A binder for this site on a bacterial HIT domain-containing protein has a mixed surface to match. Oily and aromatic side chains lie among prolines, charged groups and exposed backbone, much of it in loops. Covering nonpolar surface is generally favorable, but polar groups stripped of their water need new partners.

Target sequence: MAIDVNNPCLFCNLPKNLPIQAENDLAFAVYDGFPVSPAHVLVIPKRHVANYFDLTSDELAAIQDLLVIMKKQVDEKFHPDGYNVGVNVGEPAGQSVFHVHVHLIPRYKGDVANPRGGVRGVIPSKQKY

Starting minibinder, 63 residues long: QFDLEEFKSMFLFQAFLAKMAGDKEAYKKFKEALEKAKTEEEAEKYYDEIYDLYEEFRKKFAI

The two are predicted to dock like this:
């Protein structure tokens, strides 16, 4: 894996200065710097790649393995009641750092009044159903 | 609520953004929190002291 250390990308520079929660050959997991809930995790490929759909099959498998590992660790320590898993692809979908990061967002009963619809809430007026 | 590792991630992300923005005072505050908070209780105390700055950066850079 190659990381371009001259790249000012937030995630390309994280491994040097941030506690890594889990890691394998192609990906690593950290707690989000802007968490929406306790134990909000980002799973991030080591390669600087902007678009989720440009990930290799091996990178997808590596990311999925860390999602499972992190869910287990978060379950044991934080006892969430559920999860949302998601990725923002492209600026119109809210991507603001152009290096893939997959969100693992723990959910706790009562954290919102009506959670029905889940990820439909990316269009807030369309969440309810 | 948040544990020590979560606070460290918050402080590091914000220090990086402050450095990119050229905001020396904010960088110093976030970096100090990252380096000096040794326990969850200390990290929470730093977070409370810089909460307004954290929210300013969240709205400016991360949405």
């Amino acid at each position: 894996m190659a990381i371009d250390v001259n790249n000012p990308c937030l995630f390309c520079n994280l491994p040097k200065n941030l506690p890594i929660q889990a890691e394998n050959d192609l990906a690593f997991a950290v707690y989000d710097g802007f968490p929406v809930s306790p134990a909000h995790v980002l799973v991030i490929p080591k390669r600087h790649v902007a678009n989720y759909f440009d990930l290799t099959s091996d990178e997808l498998a590596a990311i999925q393995d860390l999602l499972v590992i992190m869910k287990k660790q978060v379950d044991e320590k934080f006892h969430p009641d559920g999860y949302n898993v998601g990725v923002n692809v492209g600026e119109p979908a809210g991507q603001s750092v152009f290096h893939v990061h997959v969100h693992l967002i723990p959910r706790y009963k009562g954290d919102v009044a009506n959670p029905r619809g889940g990820v439909r809430g990316v269009i807030p007026s369309k969440q309810k159903y | 609520q948040f544990d020590l590792e979560e606070f460290k991630s918050m402080f590091l992300f914000q220090a990086f953004l402050a450095k990119m923005a050229g905001d020396k005072e904010a960088y110093k505050k976030f970096k100090e929190a990252l380096e000096k908070a040794k326990t969850e209780e200390e990290a929470e105390k730093y977070y409370d002291e810089i909460y307004d700055l954290y929210e300013e950066f969240r709205k400016k850079f991360a949405i």

At the outset, the binder meets the target mainly through its first helix. Each candidate makes one swap in the template, meaning the best design so far. The structures and outcomes here all come from computation, not measurement.

## Candidate 1: position 6

The swap of E to N at position 6 is compared with the template, and its predicted binding is far worse. In the first helix, binder E6 lies against target Y31 and F78 and hydrogen-bonds to the backbone of target A39. With asparagine, no reliable bound arrangement emerges. Asparagine is one carbon shorter and uncharged, so it may simply fail to reach these partners. The template keeps E6.

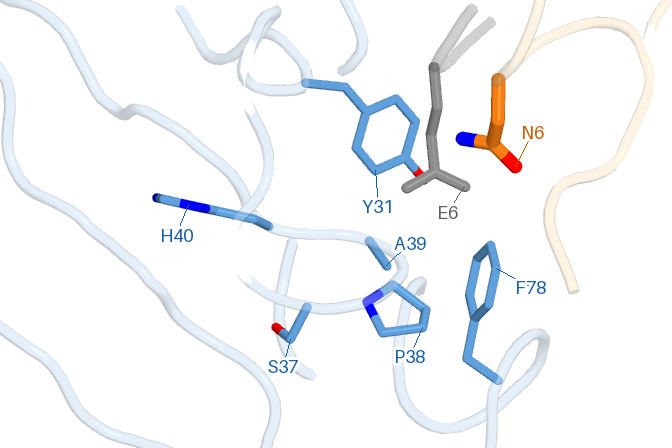
E to N at position 6, with the old side chain in gray, the new one in orange, and target residues including Y31, A39 and F78 in blue. Here and below, any dashes link polar atoms that lie close in one sampled model; the text goes by what most predictions agree on, which may be fewer bonds.

## Candidate 2: position 63

Built into the template, I to F at position 63 tightens predicted binding. The isoleucine at the binder's C-terminus has no stable partner. Phenylalanine settles among target L10, F11, F34, L42 and V97, while its backbone hydrogen-bonds to target H101 and H103.

Elsewhere, binder F13 trades target L42 for V30, and binder F2 and F16 pick up target S37 and P15, respectively. The new ring seems to turn an idle tail into a hydrophobic anchor. This candidate becomes the template.

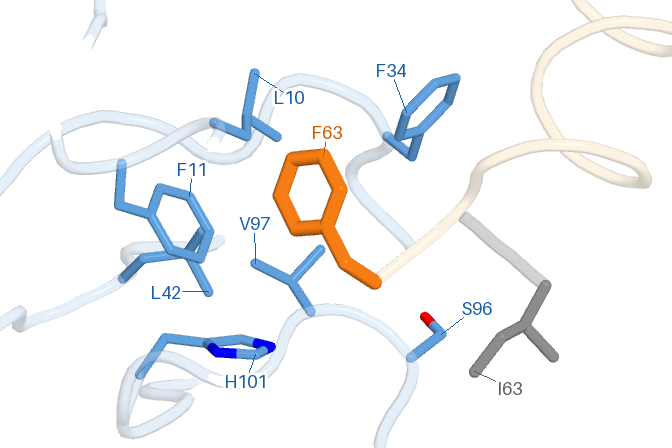
I to F at position 63, with the old binder overlaid on the new pose, near target L10, F11, F34, L42 and V97.

## Candidate 3: position 12

For L to I at position 12, the computed call is better binding. Both side chains reach from the first helix to target P15, N17 and L18, so the contacts alone do not explain the gain. Isoleucine branches at the beta carbon, next to the backbone, and may fit this loop more snugly. Binder I12 is carried forward.

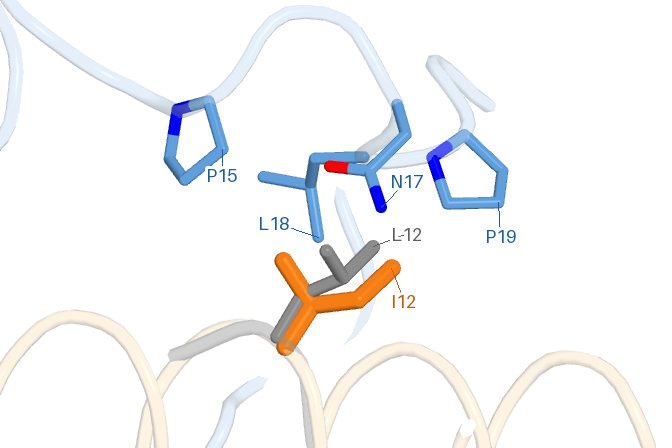
L to I at position 12, beside target P15, N17, L18 and P19.

## Candidate 4: position 5

E to P at position 5, set against the template, gives weaker modelled binding. Binder E5 touches target P19 and Y31 and hydrogen-bonds to target Q21, whereas proline retains only Y31. The missing interactions probably account for the decline, though proline also constrains the backbone near the start of the helix. E5 stays.

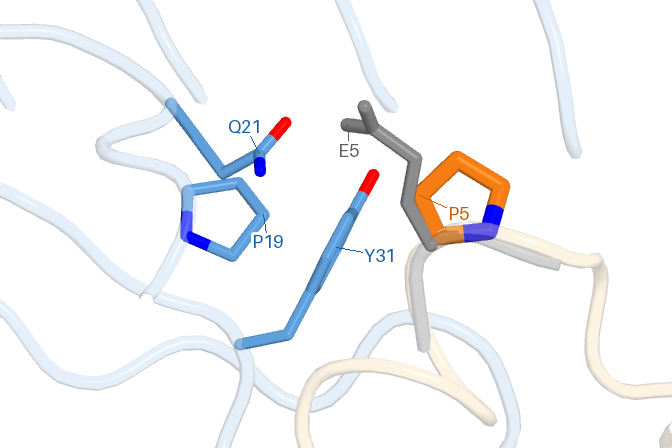
E to P at position 5, with target P19, Q21 and Y31.

## Candidate 5: position 9

Against the template, S to I at position 9 loses on predicted affinity. Binder S9, in the first helix, rests against target Y31 and hydrogen-bonds to its backbone. Isoleucine gives up that bond while adding contact with target L18 and P19.

Its neighbors adjust: binder E5 and E6 leave target Y31, and target K77 loses its packing with binder D3 and gains a salt bridge with E5. Extra bulk may be nudging the helix out of place. The swap is dropped.

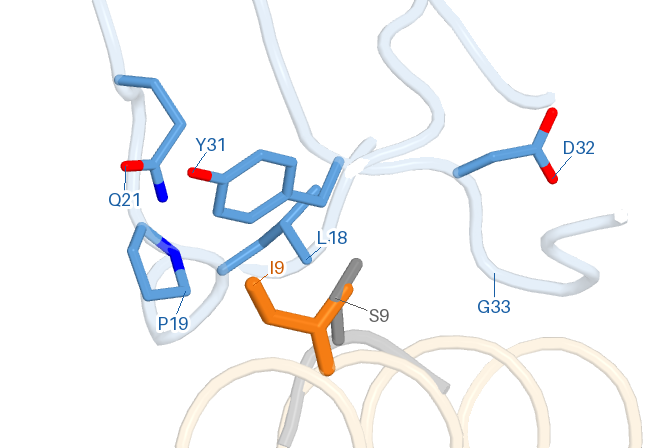
S to I at position 9, near target L18, P19 and Y31.

## Candidate 6: position 63

When F to P at position 63 is weighed against the template, its computed binding is far worse. Of the hydrophobic cluster around the terminal ring, proline touches only target F34. Binder F13 gains target L10, but binder F2 comes away from target P35, S37 and P38. Proline's compact ring apparently cannot fill the pocket, and the template retains F63.

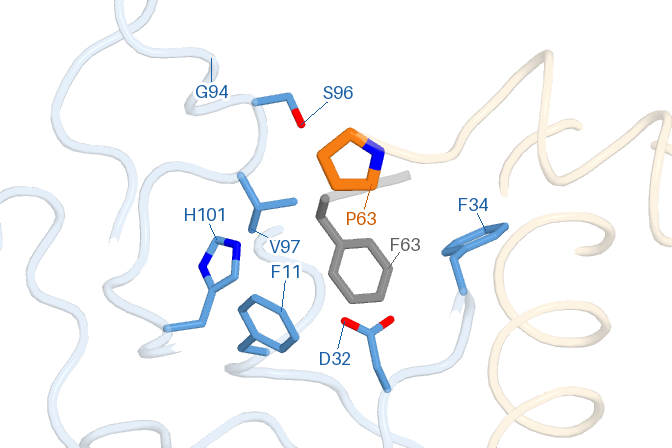
F to P at position 63, with target F11, F34, V97 and H101.

## Candidate 7: position 6

Introducing E to K at position 6 is predicted to loosen binding greatly. The template's glutamate meets target Y31, P38 and F78 and bonds to the A39 backbone, while the lysine candidate cannot be placed on the target with confidence. Lysine has ample length, so its positive charge is the likelier problem, perhaps because target K77 is nearby. E6 remains.

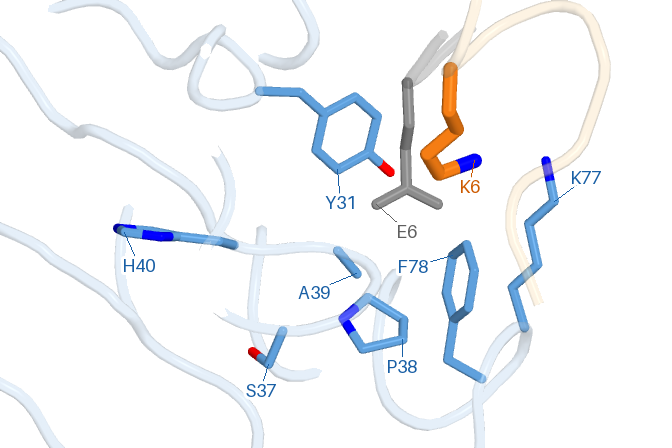
E to K at position 6, near target Y31, A39, K77 and F78.

## Candidate 8: position 9

The prediction for S to L at position 9 is far worse binding. Serine fits closely against target Y31 and its backbone, but leucine yields no dependable complex to inspect. Together with the isoleucine result, this suggests a tight spot that suits a small hydrogen-bonding side chain. The template keeps S9.

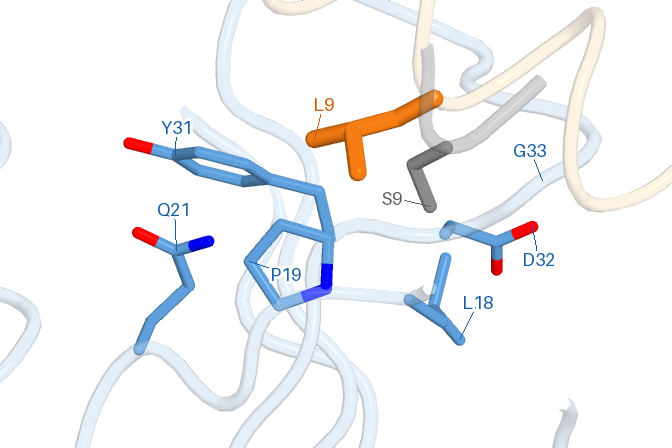
S to L at position 9, beside target L18, P19, Q21 and Y31.

## Candidate 9: position 13

Relative to the template, F to H at position 13 has far weaker expected binding. From the first helix, binder F13 nestles among target F11, L14, L18, V30, D32 and G33. Histidine leaves the binder's placement uncertain. Although aromatic, its ring is smaller and carries polar nitrogens that are probably costly to bury here. F13 stays.

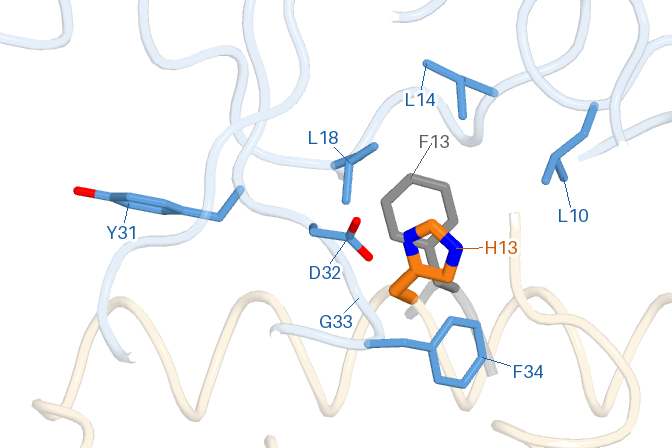
F to H at position 13, among target L14, L18, D32 and G33.

## Candidate 10: position 14

Q to N at position 14 beats the template on predicted affinity. Binder Q14, also in the first helix, touches target F34 and hydrogen-bonds to the backbone of target G33. Asparagine keeps the F34 contact without that bond, and binder F13 gains target L10.

These contacts do not clearly explain the improvement, although a shorter amide might let the helix settle more comfortably. N14 joins the template.

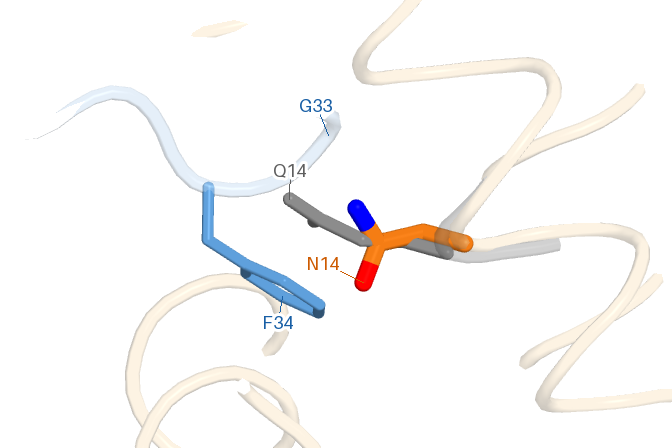
Q to N at position 14, next to target G33 and F34.

## Candidate 11: position 63

Assessed against the template, F to I at position 63 is predicted to bind far worse. The restored isoleucine reaches target L10 and V97, but loses target F11, F34 and L42 along with the backbone hydrogen bond to H101. Hydrophobicity alone seems insufficient: both isoleucine and proline lack the broad, flat ring that spans this pocket. F63 is retained.

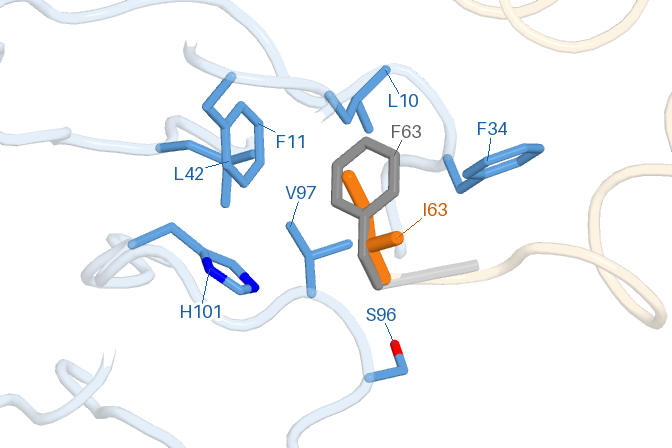
F to I at position 63, with target L10, F11, F34, L42, V97 and H101.

## Candidate 12: position 12

Placed in the template, I to S at position 12 sharply loosens modelled binding. Serine still touches target P15 and L18 but loses N17. Farther away, binder F2 parts from target P35 and P38, and binder F13 from target L14. A small polar group probably covers this loop too poorly to steady the helix. I12 stays.

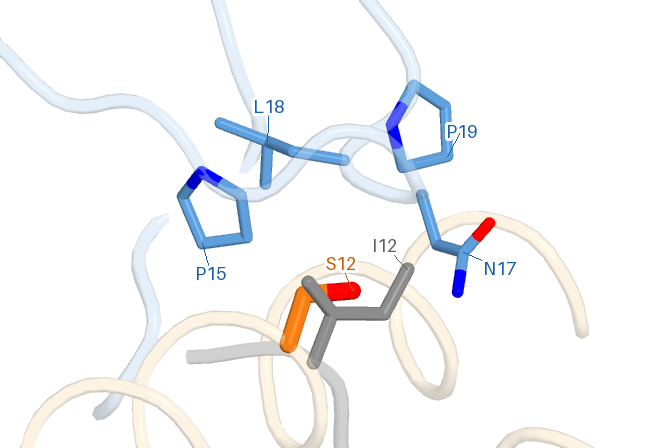
I to S at position 12, facing target P15, N17 and L18.

## Candidate 13: position 16

For F to L at position 16, the predicted verdict is better binding. The phenylalanine, in the first helix, lies against target L10, N13 and P15. Leucine keeps target L10 and exchanges the others for M1 and L14, while binder M20 also gains target L10. A smaller aliphatic side chain may let this stretch sit closer to nonpolar partners. This candidate becomes the template.

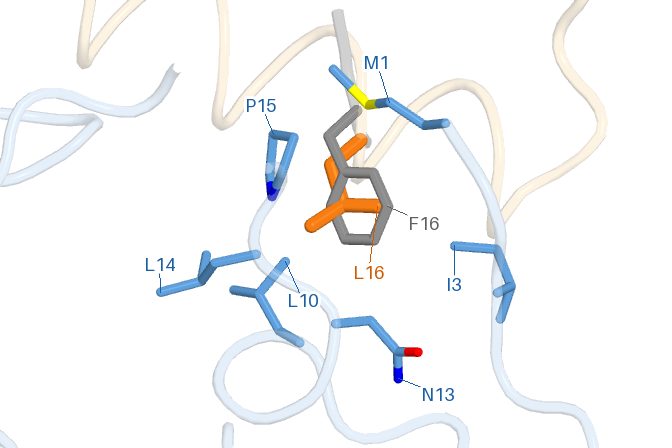
F to L at position 16, near target M1, L10, N13, L14 and P15.

## Candidate 14: position 12

I to V at position 12 and the template are about equivalent in computed binding. Valine meets the same target residues, P15, N17 and L18, with one carbon fewer. Since leucine and serine both fare less well than isoleucine, the useful feature appears to be a nonpolar, beta-branched shape. The template keeps I12.

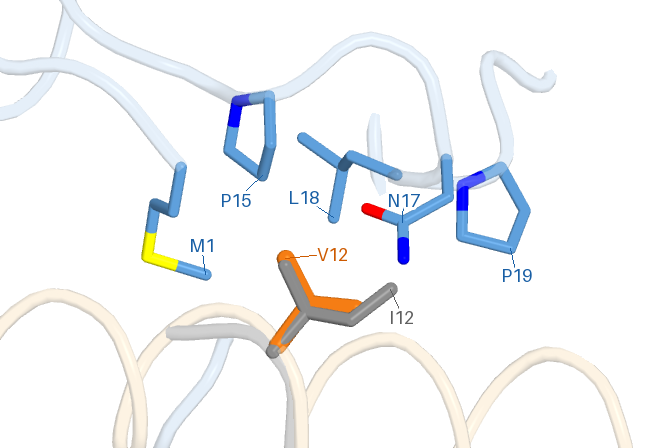
I to V at position 12, beside target P15, N17 and L18.

## Candidate 15: position 20

Against the template, M to V at position 20 loses on expected affinity. Binder M20, late in the first helix, spans target I3 and L10. Valine reaches only I3, and binder L16 loses touch with target L14. Methionine's length and flexibility seem useful for crossing this gap, and M20 remains.

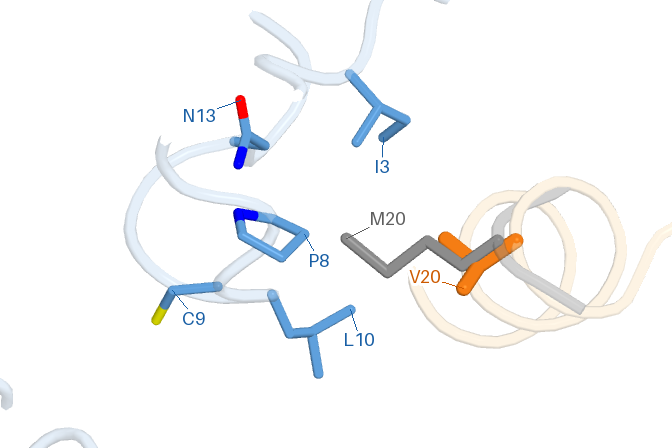
M to V at position 20, with target I3, L10 and their neighbors.

## Candidate 16: position 16

The swap of L to V at position 16 is compared with the template, and predicted binding is about the same. Valine holds on to target M1 and L10 and touches P15 in place of L14. This patch appears to accept either modest aliphatic side chain. L16 stays in the template.

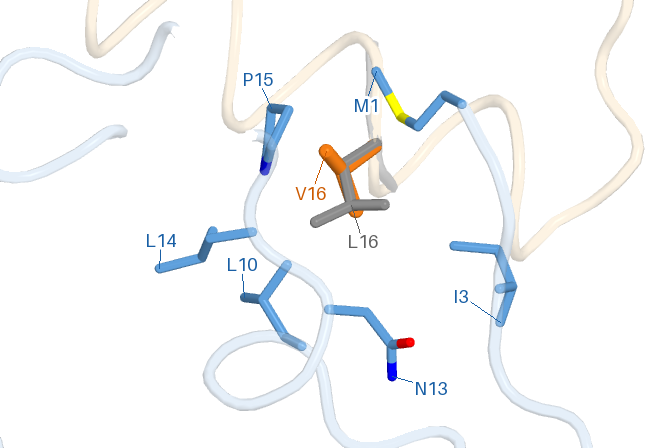
L to V at position 16, near target M1, L10, L14 and P15.

## Candidate 17: position 6

Built into the template, E to M at position 6 roughly preserves modelled binding. Methionine gives up the hydrogen bond to the backbone of target A39, but keeps target Y31 and F78 and also leans on P38 and A39.

Added packing may make up for the bond. Considered alongside asparagine and lysine, this points to a need for reach without positive charge. The template retains E6.

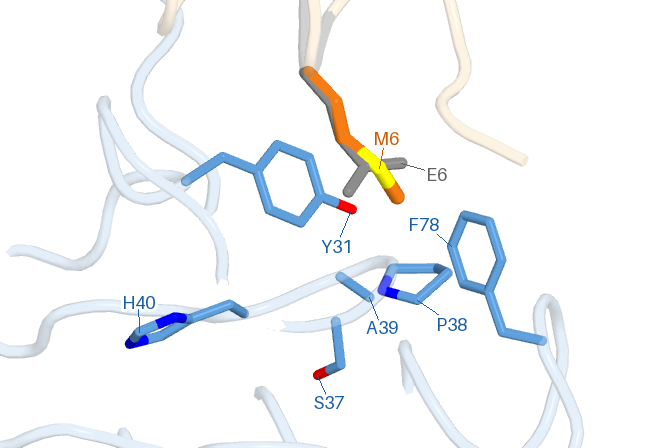
E to M at position 6, among target Y31, P38, A39 and F78.

## Candidate 18: position 13

For F to N at position 13, the computed call is far worse binding. In the template, the ring contacts target L10, F11, L14, L18, V30, D32 and G33. With asparagine, no trustworthy binding geometry is found. As with histidine, a smaller, more polar side chain probably cannot replace this much buried hydrophobic surface. F13 is kept.

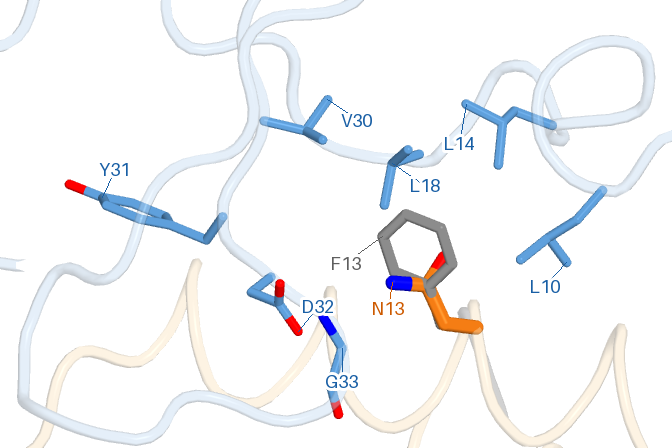
F to N at position 13, with the candidate overlaid on the earlier design's pose, near target L10, L14, L18 and V30.

## The resulting design

The best design is candidate 13, which combines I to F at position 63, L to I at position 12, Q to N at position 14 and F to L at position 16. Its predicted binding is far better than that of the starting design, and its interface is modelled with confidence.

Final sequence: QFDLEEFKSMFIFNALLAKMAGDKEAYKKFKEALEKAKTEEEAEKYYDEIYDLYEEFRKKFAF

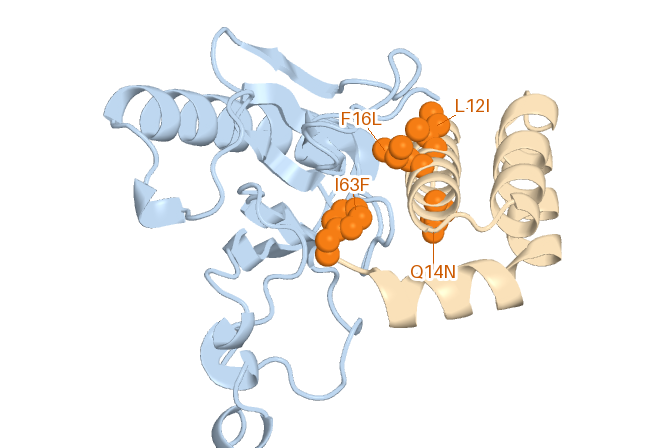
The whole final complex, with the target in pale blue, the binder in pale orange, and side chains that differ from the start as orange spheres.

## What this target wants

The predictions favor phenylalanine anchors at binder positions 13 and 63. The first sits by target F11, L14, L18 and V30, and the second fills the pocket lined by target L10, F11, F34, L42 and V97. Between them, target F34 is surrounded by binder residues including L17, Y54, F57 and F61.

Along the first helix, they favor a beta-branched hydrophobic residue at position 12, leucine or valine at 16, the reach of methionine at 20, and asparagine over glutamine at 14. Near target Y31, the preferred binder residues are glutamate at 5, glutamate or methionine at 6, and a small serine at 9.

The swaps to avoid, by the same predictions, are polar replacements at 12 or 13, proline or isoleucine at 63, bulky aliphatic groups at 9, asparagine or lysine at 6, proline at 5 and valine at 20.